Redesigning a minibinder against an HU family DNA-binding protein, one mutant at a time

The target is an HU family DNA-binding protein from Paenibacillus.

Target sequence: MNKEQLVEVVAKSSGFSKKNAEKAVAHVLDSILEALLQGEEVQLVGFGKFDVRYREARTGRSRKTGEDIELPAGKVPVFTAGLAMKKALNAPRYRTTQG

Starting binder, a minibinder of 84 residues: SEEEIEELKEKMEQFIAVAKNLAGIDEETIRAIRSGDSKKAARLFEETAKRKRVSRLKYFLALLFVNMALLMAARIAKRRKAMQ

Folding the sequences together gives this model.
Amino acid sequence: MNKEQLVEVVAKSSGFSKKNAEKAVAHVLDSILEALLQGEEVQLVGFGKFDVRYREARTGRSRKTGEDIELPAGKVPVFTAGLAMKKALNAPRYRTTQG
Amino acid sequence: SEEEIEELKEKMEQFIAVAKNLAGIDEETIRAIRSGDSKKAARLFEETAKRKRVSRLKYFLALLFVNMALLMAARIAKRRKAMQ
């Protein structure tokens, strides 16, 4: 599913025009990005959390060249789903076993 | 600035409108959102979604937009405090 398909789902589900649904979706994405760029996390109660994790700089070695390569420090955006979403994904479907 | 606050209010109201169309949130929930009372808004939203038997898709979409409206309300409050 891409952004355009998501916009269509929102429009269809809400009864909004495609144009207004597109604006609403864009505002959600832009607002989350703005918060993360400012070093803030986005806690969406009952839905999940967006935050930024730090990856430390480290030295690795290329398996192809054998050279030491520098892997710079960086920020990684992360989404952590809330309990309700995890439960919805794992709802029983009349299985005989659970692994 | 006042212009920034107005832009945030417009986004907040847009998010509220989407949630209202998806899940039929009531005026009490909307007031809780506008005041930034996230715990009250979440509780009232859950009660309404259950009572109206909102589909799983509509539930999570509406919940997302309720949370985004609460984010805008929090930003508005922060901006007003910074202007004092």

Nobody has tested these proteins at the bench: every structure and every effect on binding described here was computed by a prediction model.

1. The first mutant carried two neighboring substitutions in helix 1 of the binder, Val18Ala and Ala19Leu. In the starting design, Val18 lay against the target's Phe16, while Ala19 had no lasting contact with the target. Together the substitutions caused a large drop in predicted affinity, so the starting design remained the running best. The model no longer placed either residue with any confidence, so there are no new contacts to interpret. One change removed side-chain bulk and the other added it, and this mutant alone can't say which did the harm.

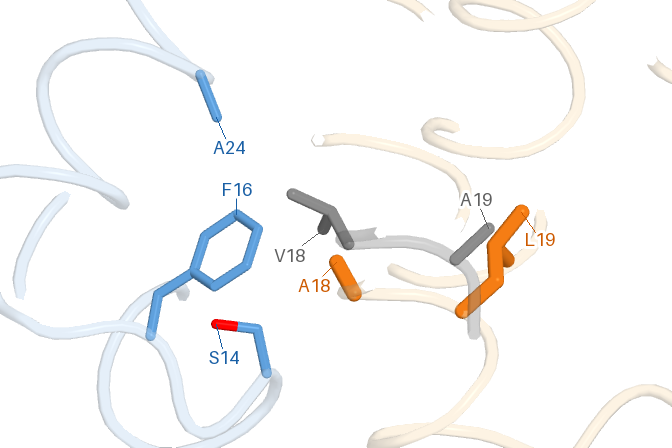
Val18Ala and Ala19Leu near the target's Ser14, Phe16 and Ala24, with the old side chains in gray, the new ones in orange and the target's residues in blue. Here and below, any dashes link polar atoms that lie close in one sampled model; the description keeps to bonds found in a majority of the models.

2. Next came a single substitution in the same helix, Asn21Val. Asn21 used its side chain to hydrogen-bond to the backbone of the target's Ser14, and it also rested against Ser14 and Phe16. With valine there, predicted affinity fell by a large margin, and the running best was unchanged. The new side chain could not be placed reliably. Valine is similar in size to asparagine but can't form a hydrogen bond through its side chain, so the loss of that bond is a likely reason for the drop.

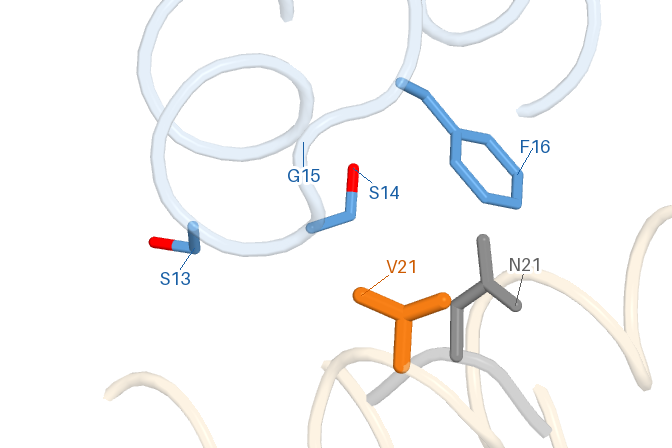
Asn21Val beside the target's Ser13, Ser14, Gly15 and Phe16.

3. Attention moved to helix 4 of the binder with the pair Leu57Glu and Phe60Ile. Leu57 touched the target's Val9. Phe60 reached further, contacting Phe47, Ala84, Met85 and Ala88 of the target. This mutant also suffered a large decrease in predicted affinity and was set aside. Glu57 made no lasting contact, and Ile60 kept only Ala88, although the binder's Met68 picked up the target's Leu44. A charged group next to a valine and a smaller side chain in place of an aromatic ring could each plausibly weaken an apolar surface, but the pair was not separated.

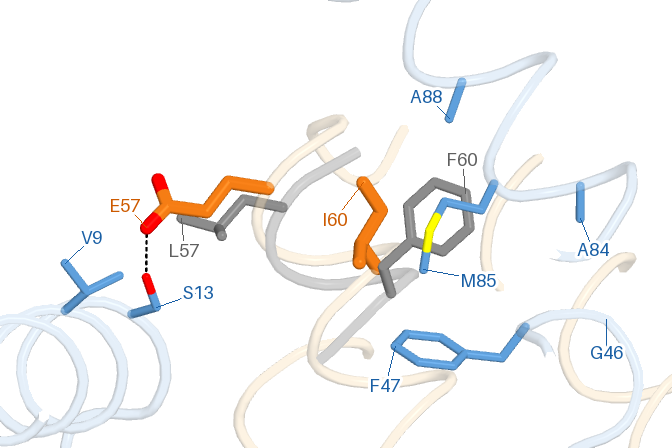
Leu57Glu and Phe60Ile among the target's Val9, Ser13, Gly46, Phe47, Ala84, Met85 and Ala88.

4. Another mutant combined Gln14Asp in helix 1 with Lys58Thr in helix 4. Gln14 sat against the target's Ala24 and hydrogen-bonded to its His27, while Lys58 lay along the target's Ser13. Predicted affinity stayed about level, and the running best was kept. Asp14 now formed a salt bridge with the target's Lys23, whereas Thr58 had no lasting contact. The new charge pairing may have made up for the contacts that were lost, though with two substitutions that remains a guess.

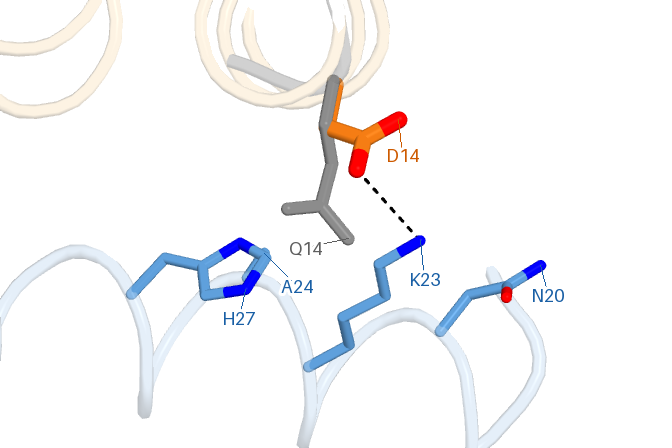
Gln14Asp facing the target's Asn20, Lys23, Ala24 and His27.

5. Position 14 was then changed alone, to leucine: Gln14Leu. The residue being replaced was again the glutamine that touched the target's Ala24 and hydrogen-bonded to His27. This time predicted affinity increased, and the mutant became the running best, so Leu14 was carried forward. Leu14 rested on the target's Lys23 and Ala24, and the neighboring Phe15 of the binder gained a contact with Ala24 as well. The hydrogen bond to His27 was gone, yet the model favored the exchange, probably because a greasy side chain suits the alanine and the carbon chain of the lysine.

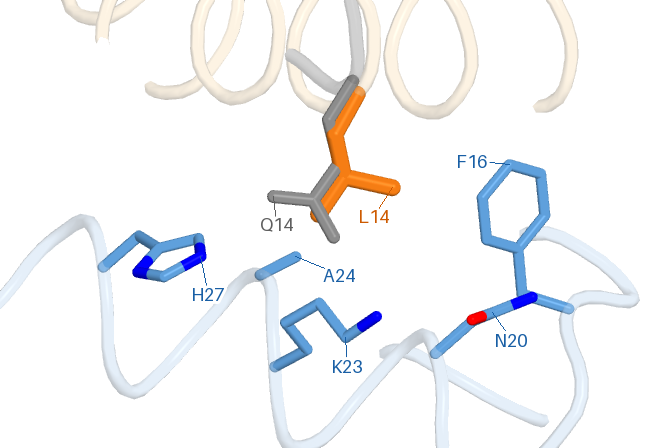
Gln14Leu near the target's Phe16, Asn20, Lys23, Ala24 and His27.

6. Two substitutions in helix 4, Phe60Ile and Leu64Tyr, were made together on the Leu14 design. Phe60 still held its place against the target's Phe47, Ala84, Met85 and Ala88, and Leu64 touched Val28 and Phe47. Predicted affinity dropped sharply, leaving the running best as it was. Neither new residue had a dependable position in the model. Losing an aromatic ring at 60 and adding a larger, partly polar one at 64 may both have upset the fit, and nothing here divides the blame.

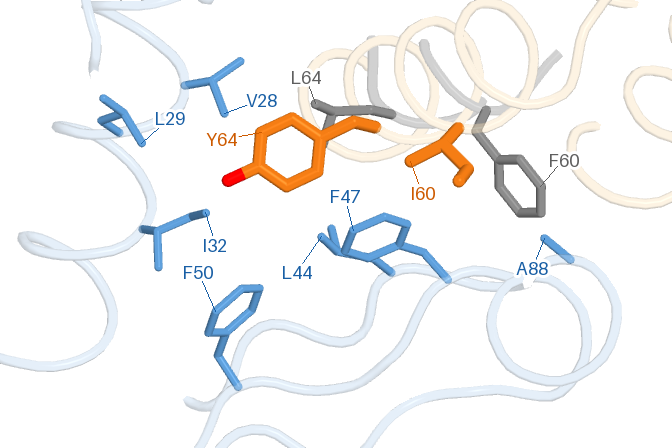
Phe60Ile and Leu64Tyr around the target's Val28, Leu29, Ile32, Leu44, Phe47, Phe50 and Ala88.

7. The following mutant paired Ala42Phe, in helix 3, with Phe60Tyr, in helix 4. Ala42 made only a marginal contact with the target's Val45, while Phe60 had its usual four partners: Phe47, Ala84, Met85 and Ala88. Predicted affinity improved again, and both substitutions were carried forward in a new running best. Phe42 now covered Val45 properly. Tyr60 kept only Phe47, and elsewhere the binder's Leu63 lost Gly46 and Leu64 lost Val28. The larger apolar surface at 42 is the likelier source of the gain, since the other listed changes are losses, but the two substitutions were not tested apart.

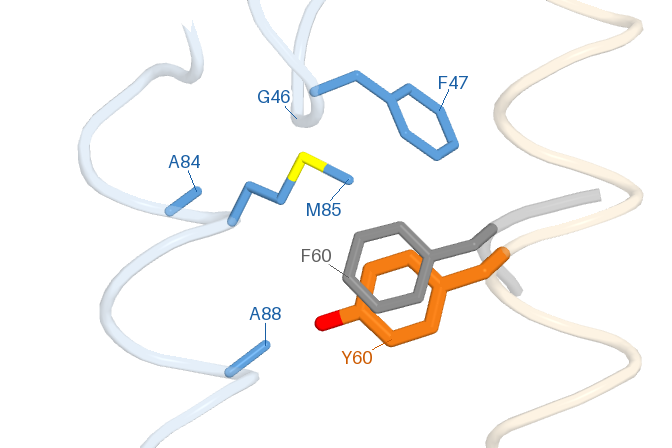
Phe60Tyr near the target's Gly46, Phe47, Ala84, Met85 and Ala88.

8. A single substitution, Phe15Tyr, tested a central residue of helix 1. In the running best, Phe15 was set among the target's Ala24, His27 and Val28. Predicted affinity decreased, and phenylalanine stayed. Tyr15 hydrogen-bonded to the backbone of His27 and Val28 and to Ser31 while still touching His27 and Val28, but it lost Ala24; the binder's Leu64 regained Val28. More hydrogen bonds did not bring a better prediction. A likely reason is that the added hydroxyl is costly to accommodate on a mostly apolar surface.

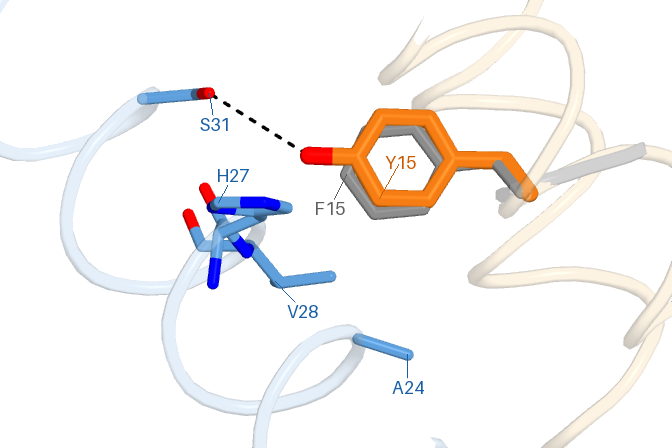
Phe15Tyr beside the target's Ala24, His27, Val28 and Ser31.

9. Helix 1 was altered again with Ala17Glu and Val18Ala, both at residues that touched the target's Phe16. The result was practically no change in predicted affinity, and the running best stood. Glu17 and Ala18 each kept contact with Phe16, although the binder's Asn21 lost its contact with that residue and Met68 lost the target's Ile32. Val18Ala had also been part of the first mutant, which fared far worse. Its mild showing here suggests that Ala19Leu, or the combination, was the larger problem there, though the rest of the binder had changed in between.

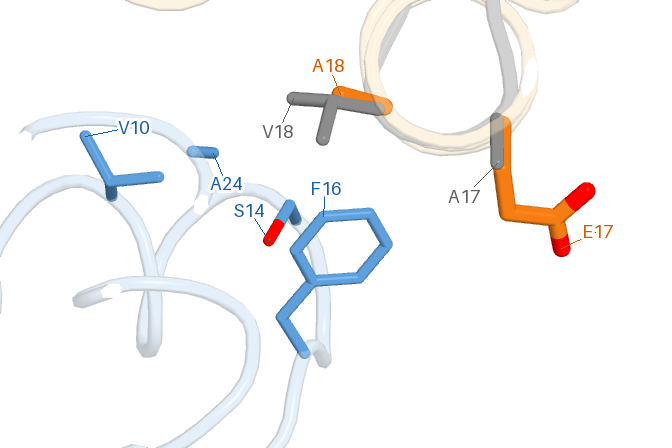
Ala17Glu and Val18Ala near the target's Val10, Ser14, Phe16 and Ala24.

10. Arg53Gln was made in a loop of the binder. Arg53 had no lasting contact with the target. Predicted affinity held steady, and arginine was retained. Gln53 made no lasting contact either. Removing a positive charge seems to matter little where the side chain isn't engaged with the target.

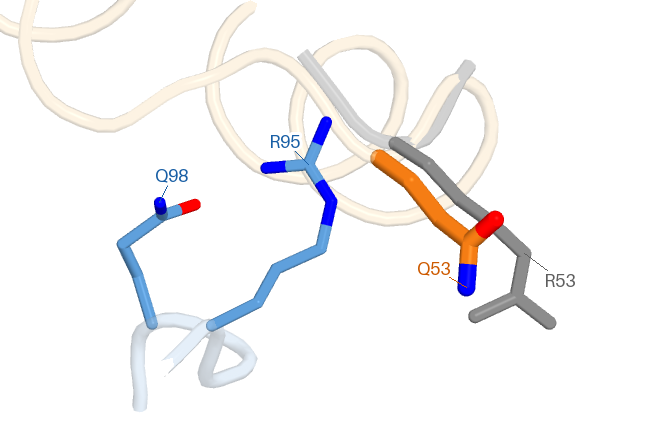
Arg53Gln with the target's Arg95 and Gln98.

11. Position 15 was revisited with Phe15His. The phenylalanine was the same one as before, in contact with the target's Ala24, His27 and Val28. Here the fall in predicted affinity was large, and the running best did not change. His15 kept Ala24 but lost both His27 and Val28. Around it, the binder's Leu64 regained Val28 and Arg75 hydrogen-bonded to the backbone of Ser31, while Met68 lost Ile32. Histidine is smaller and more polar than phenylalanine, so it probably fills this apolar site poorly. Tyrosine, also more polar but larger, had cost less.

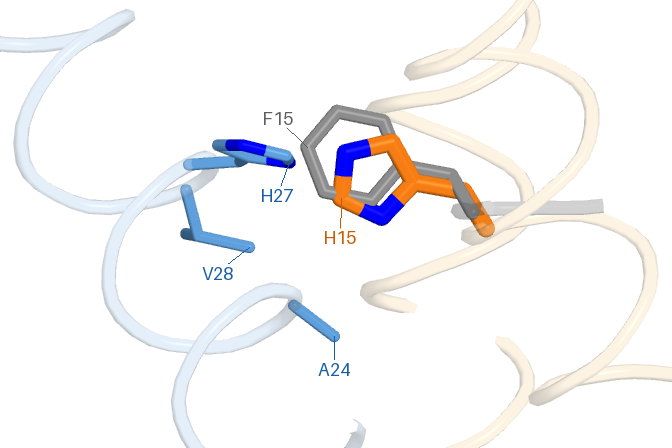
Phe15His against the target's Ala24, His27 and Val28.

12. Two leucines of helix 4 were replaced together, as Leu57Met and Leu61Ala. Leu57 touched the target's Val9, and Leu61 touched Val10. Predicted affinity went down, and both leucines were kept. Met57 made only faint contact with Val9 and Ser13, and Ala61 had no lasting contact at all. The loss of apolar surface over these two valines is a reasonable explanation. Alanine gives up more bulk than methionine does, but the mutant can't show which position counted for more.

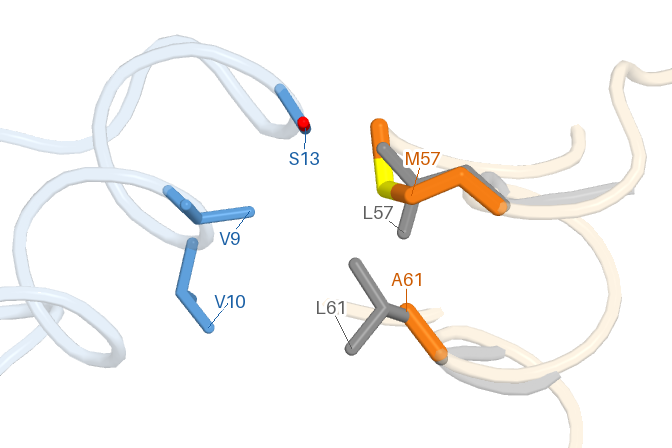
Leu57Met and Leu61Ala near the target's Val9, Val10 and Ser13.

13. Tyr60Trp exchanged one aromatic residue for a larger one in helix 4. Tyr60 rested on the target's Phe47. Predicted affinity was essentially unaltered, so tyrosine remained in the running best. Trp60 still met Phe47 and added Gly46 and Ala84. The contacts alone would have suggested a gain, and they don't explain why none appeared.

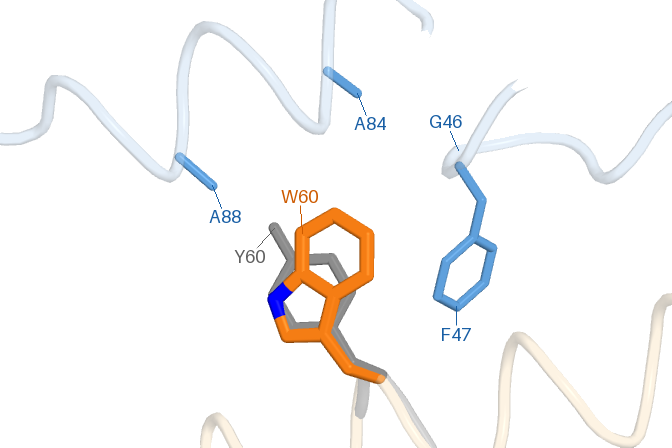
Tyr60Trp among the target's Gly46, Phe47, Ala84 and Ala88.

14. Further along helix 4, Arg79Ile replaced a charged residue with an apolar one. Arg79 only grazed the target's Gln38. The substitution left predicted affinity about where it was, and arginine was kept. Ile79 had no lasting contact with the target. With so little contact to begin with, there was probably little to lose.

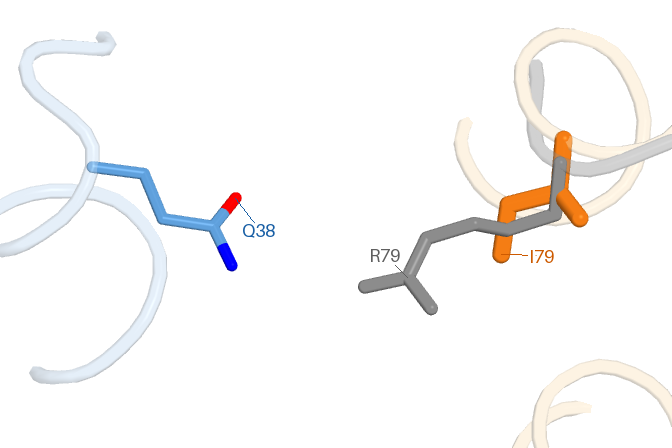
Arg79Ile near the target's Gln38.

15. The next pair, Tyr60Phe and Leu63Gly, again fell in helix 4. Both original residues touched the target's Phe47. Predicted affinity decreased, and neither substitution was adopted. Phe60 still lay on Phe47, whereas Gly63 hardly met it. Glycine has no side chain to cover an aromatic ring and also tends to loosen helices, so it is the likelier cause, although the two changes came together.

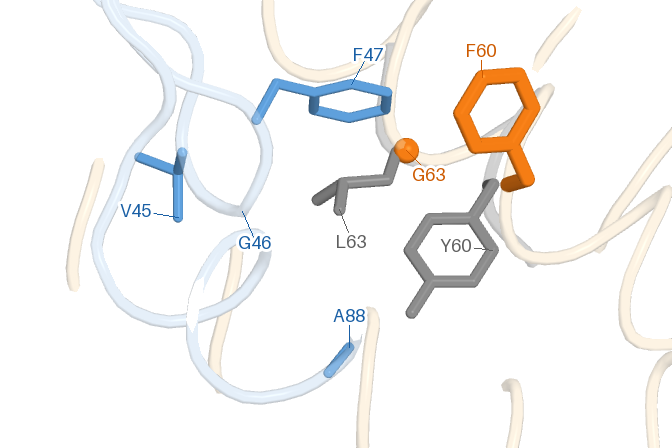
Tyr60Phe and Leu63Gly near the target's Val45, Gly46, Phe47 and Ala88.

16. Phe65Leu and Arg75Gln formed another helix 4 pair. Phe65 was in contact with the target's Val10, Ala24 and Val28, while Arg75 had only slight contact with Glu34 and Gln38. Predicted affinity barely moved, and the running best was retained. Leu65 kept no more than a light touch on Val28, but Gln75 formed a hydrogen bond with the target's Glu40. That new bond may have offset the lost apolar contact, or the model may simply tolerate leucine at 65; this mutant can't distinguish the two.

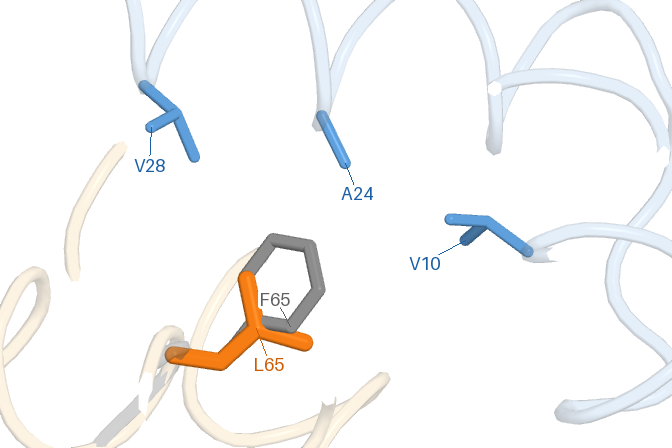
Phe65Leu beside the target's Val10, Ala24 and Val28.

17. Leu64Pro placed a proline within helix 4. Leu64 lay on the target's Phe47. The substitution brought a large loss of predicted affinity, and leucine stayed. Pro64 actually kept its contact with Phe47, and nearby Leu61 gained Val9 and Leu63 gained Gly46, while Tyr60 lost Phe47. Contacts at the site therefore don't account for the size of the drop. Proline's well-known tendency to break helices is the more likely reason, since this helix supplies much of the binding surface.

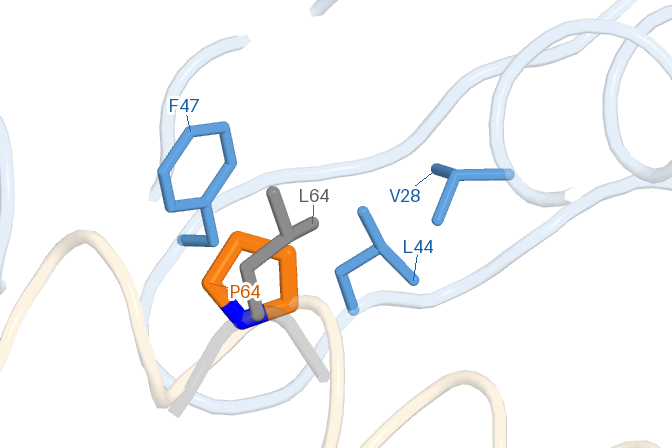
Leu64Pro near the target's Val28, Leu44 and Phe47.

The overall best is therefore the mutant that combined Gln14Leu, Ala42Phe and Phe60Tyr. Its predicted affinity is far higher than that of the starting design, and the model is confident about its interface.

Final binder: SEEEIEELKEKMELFIAVAKNLAGIDEETIRAIRSGDSKKAFRLFEETAKRKRVSRLKYYLALLFVNMALLMAARIAKRRKAMQ

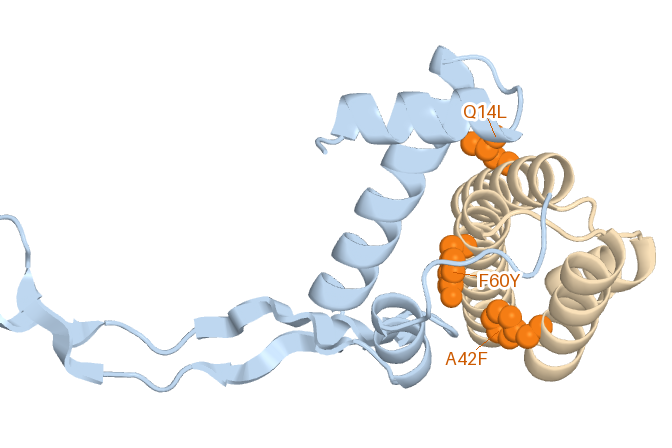
The whole final complex, with the target in pale blue, the binder in pale orange and the side chains that differ from the start, at positions 14, 42 and 60, as orange spheres.

What does this target want from a binder? The predictions favor two helices presenting mostly apolar side chains, with a few well-placed polar ones. In helix 1, position 15 calls for phenylalanine against the target's Ala24, His27 and Val28; both more polar replacements lowered predicted affinity. Position 14 did best with leucine over Lys23 and Ala24, while aspartate was merely tolerated alongside another change. Asn21 should keep its hydrogen bond to the backbone of Ser14.

In helix 4, leucines at 57, 61 and 63 cover Val9, Val10 and Phe47. Replacing them went badly, though always in pairs, so their separate worth is uncertain. Position 64 needs a residue that suits a helix, and leucine is the safe choice. Position 60 accepted tyrosine and tryptophan, while isoleucine appeared only in mutants that did much worse, each with a second change. Phenylalanine at 42, over Val45, probably helps, but it was never tested alone.

Asn67, which hydrogen-bonds to the backbone of Val45, and Lys78, which forms a salt bridge with Glu40, are part of the final interface but were never varied, so their importance is unproven. Positions 53 and 79, with little or no target contact, look free to change. The main things to avoid are polar groups at position 15, charge or lost bulk over the target's valines and Phe47, and helix breakers in helix 4. Counting contacts is not enough: Tyr15 gained hydrogen bonds and Trp60 gained neighbors, yet neither raised predicted affinity.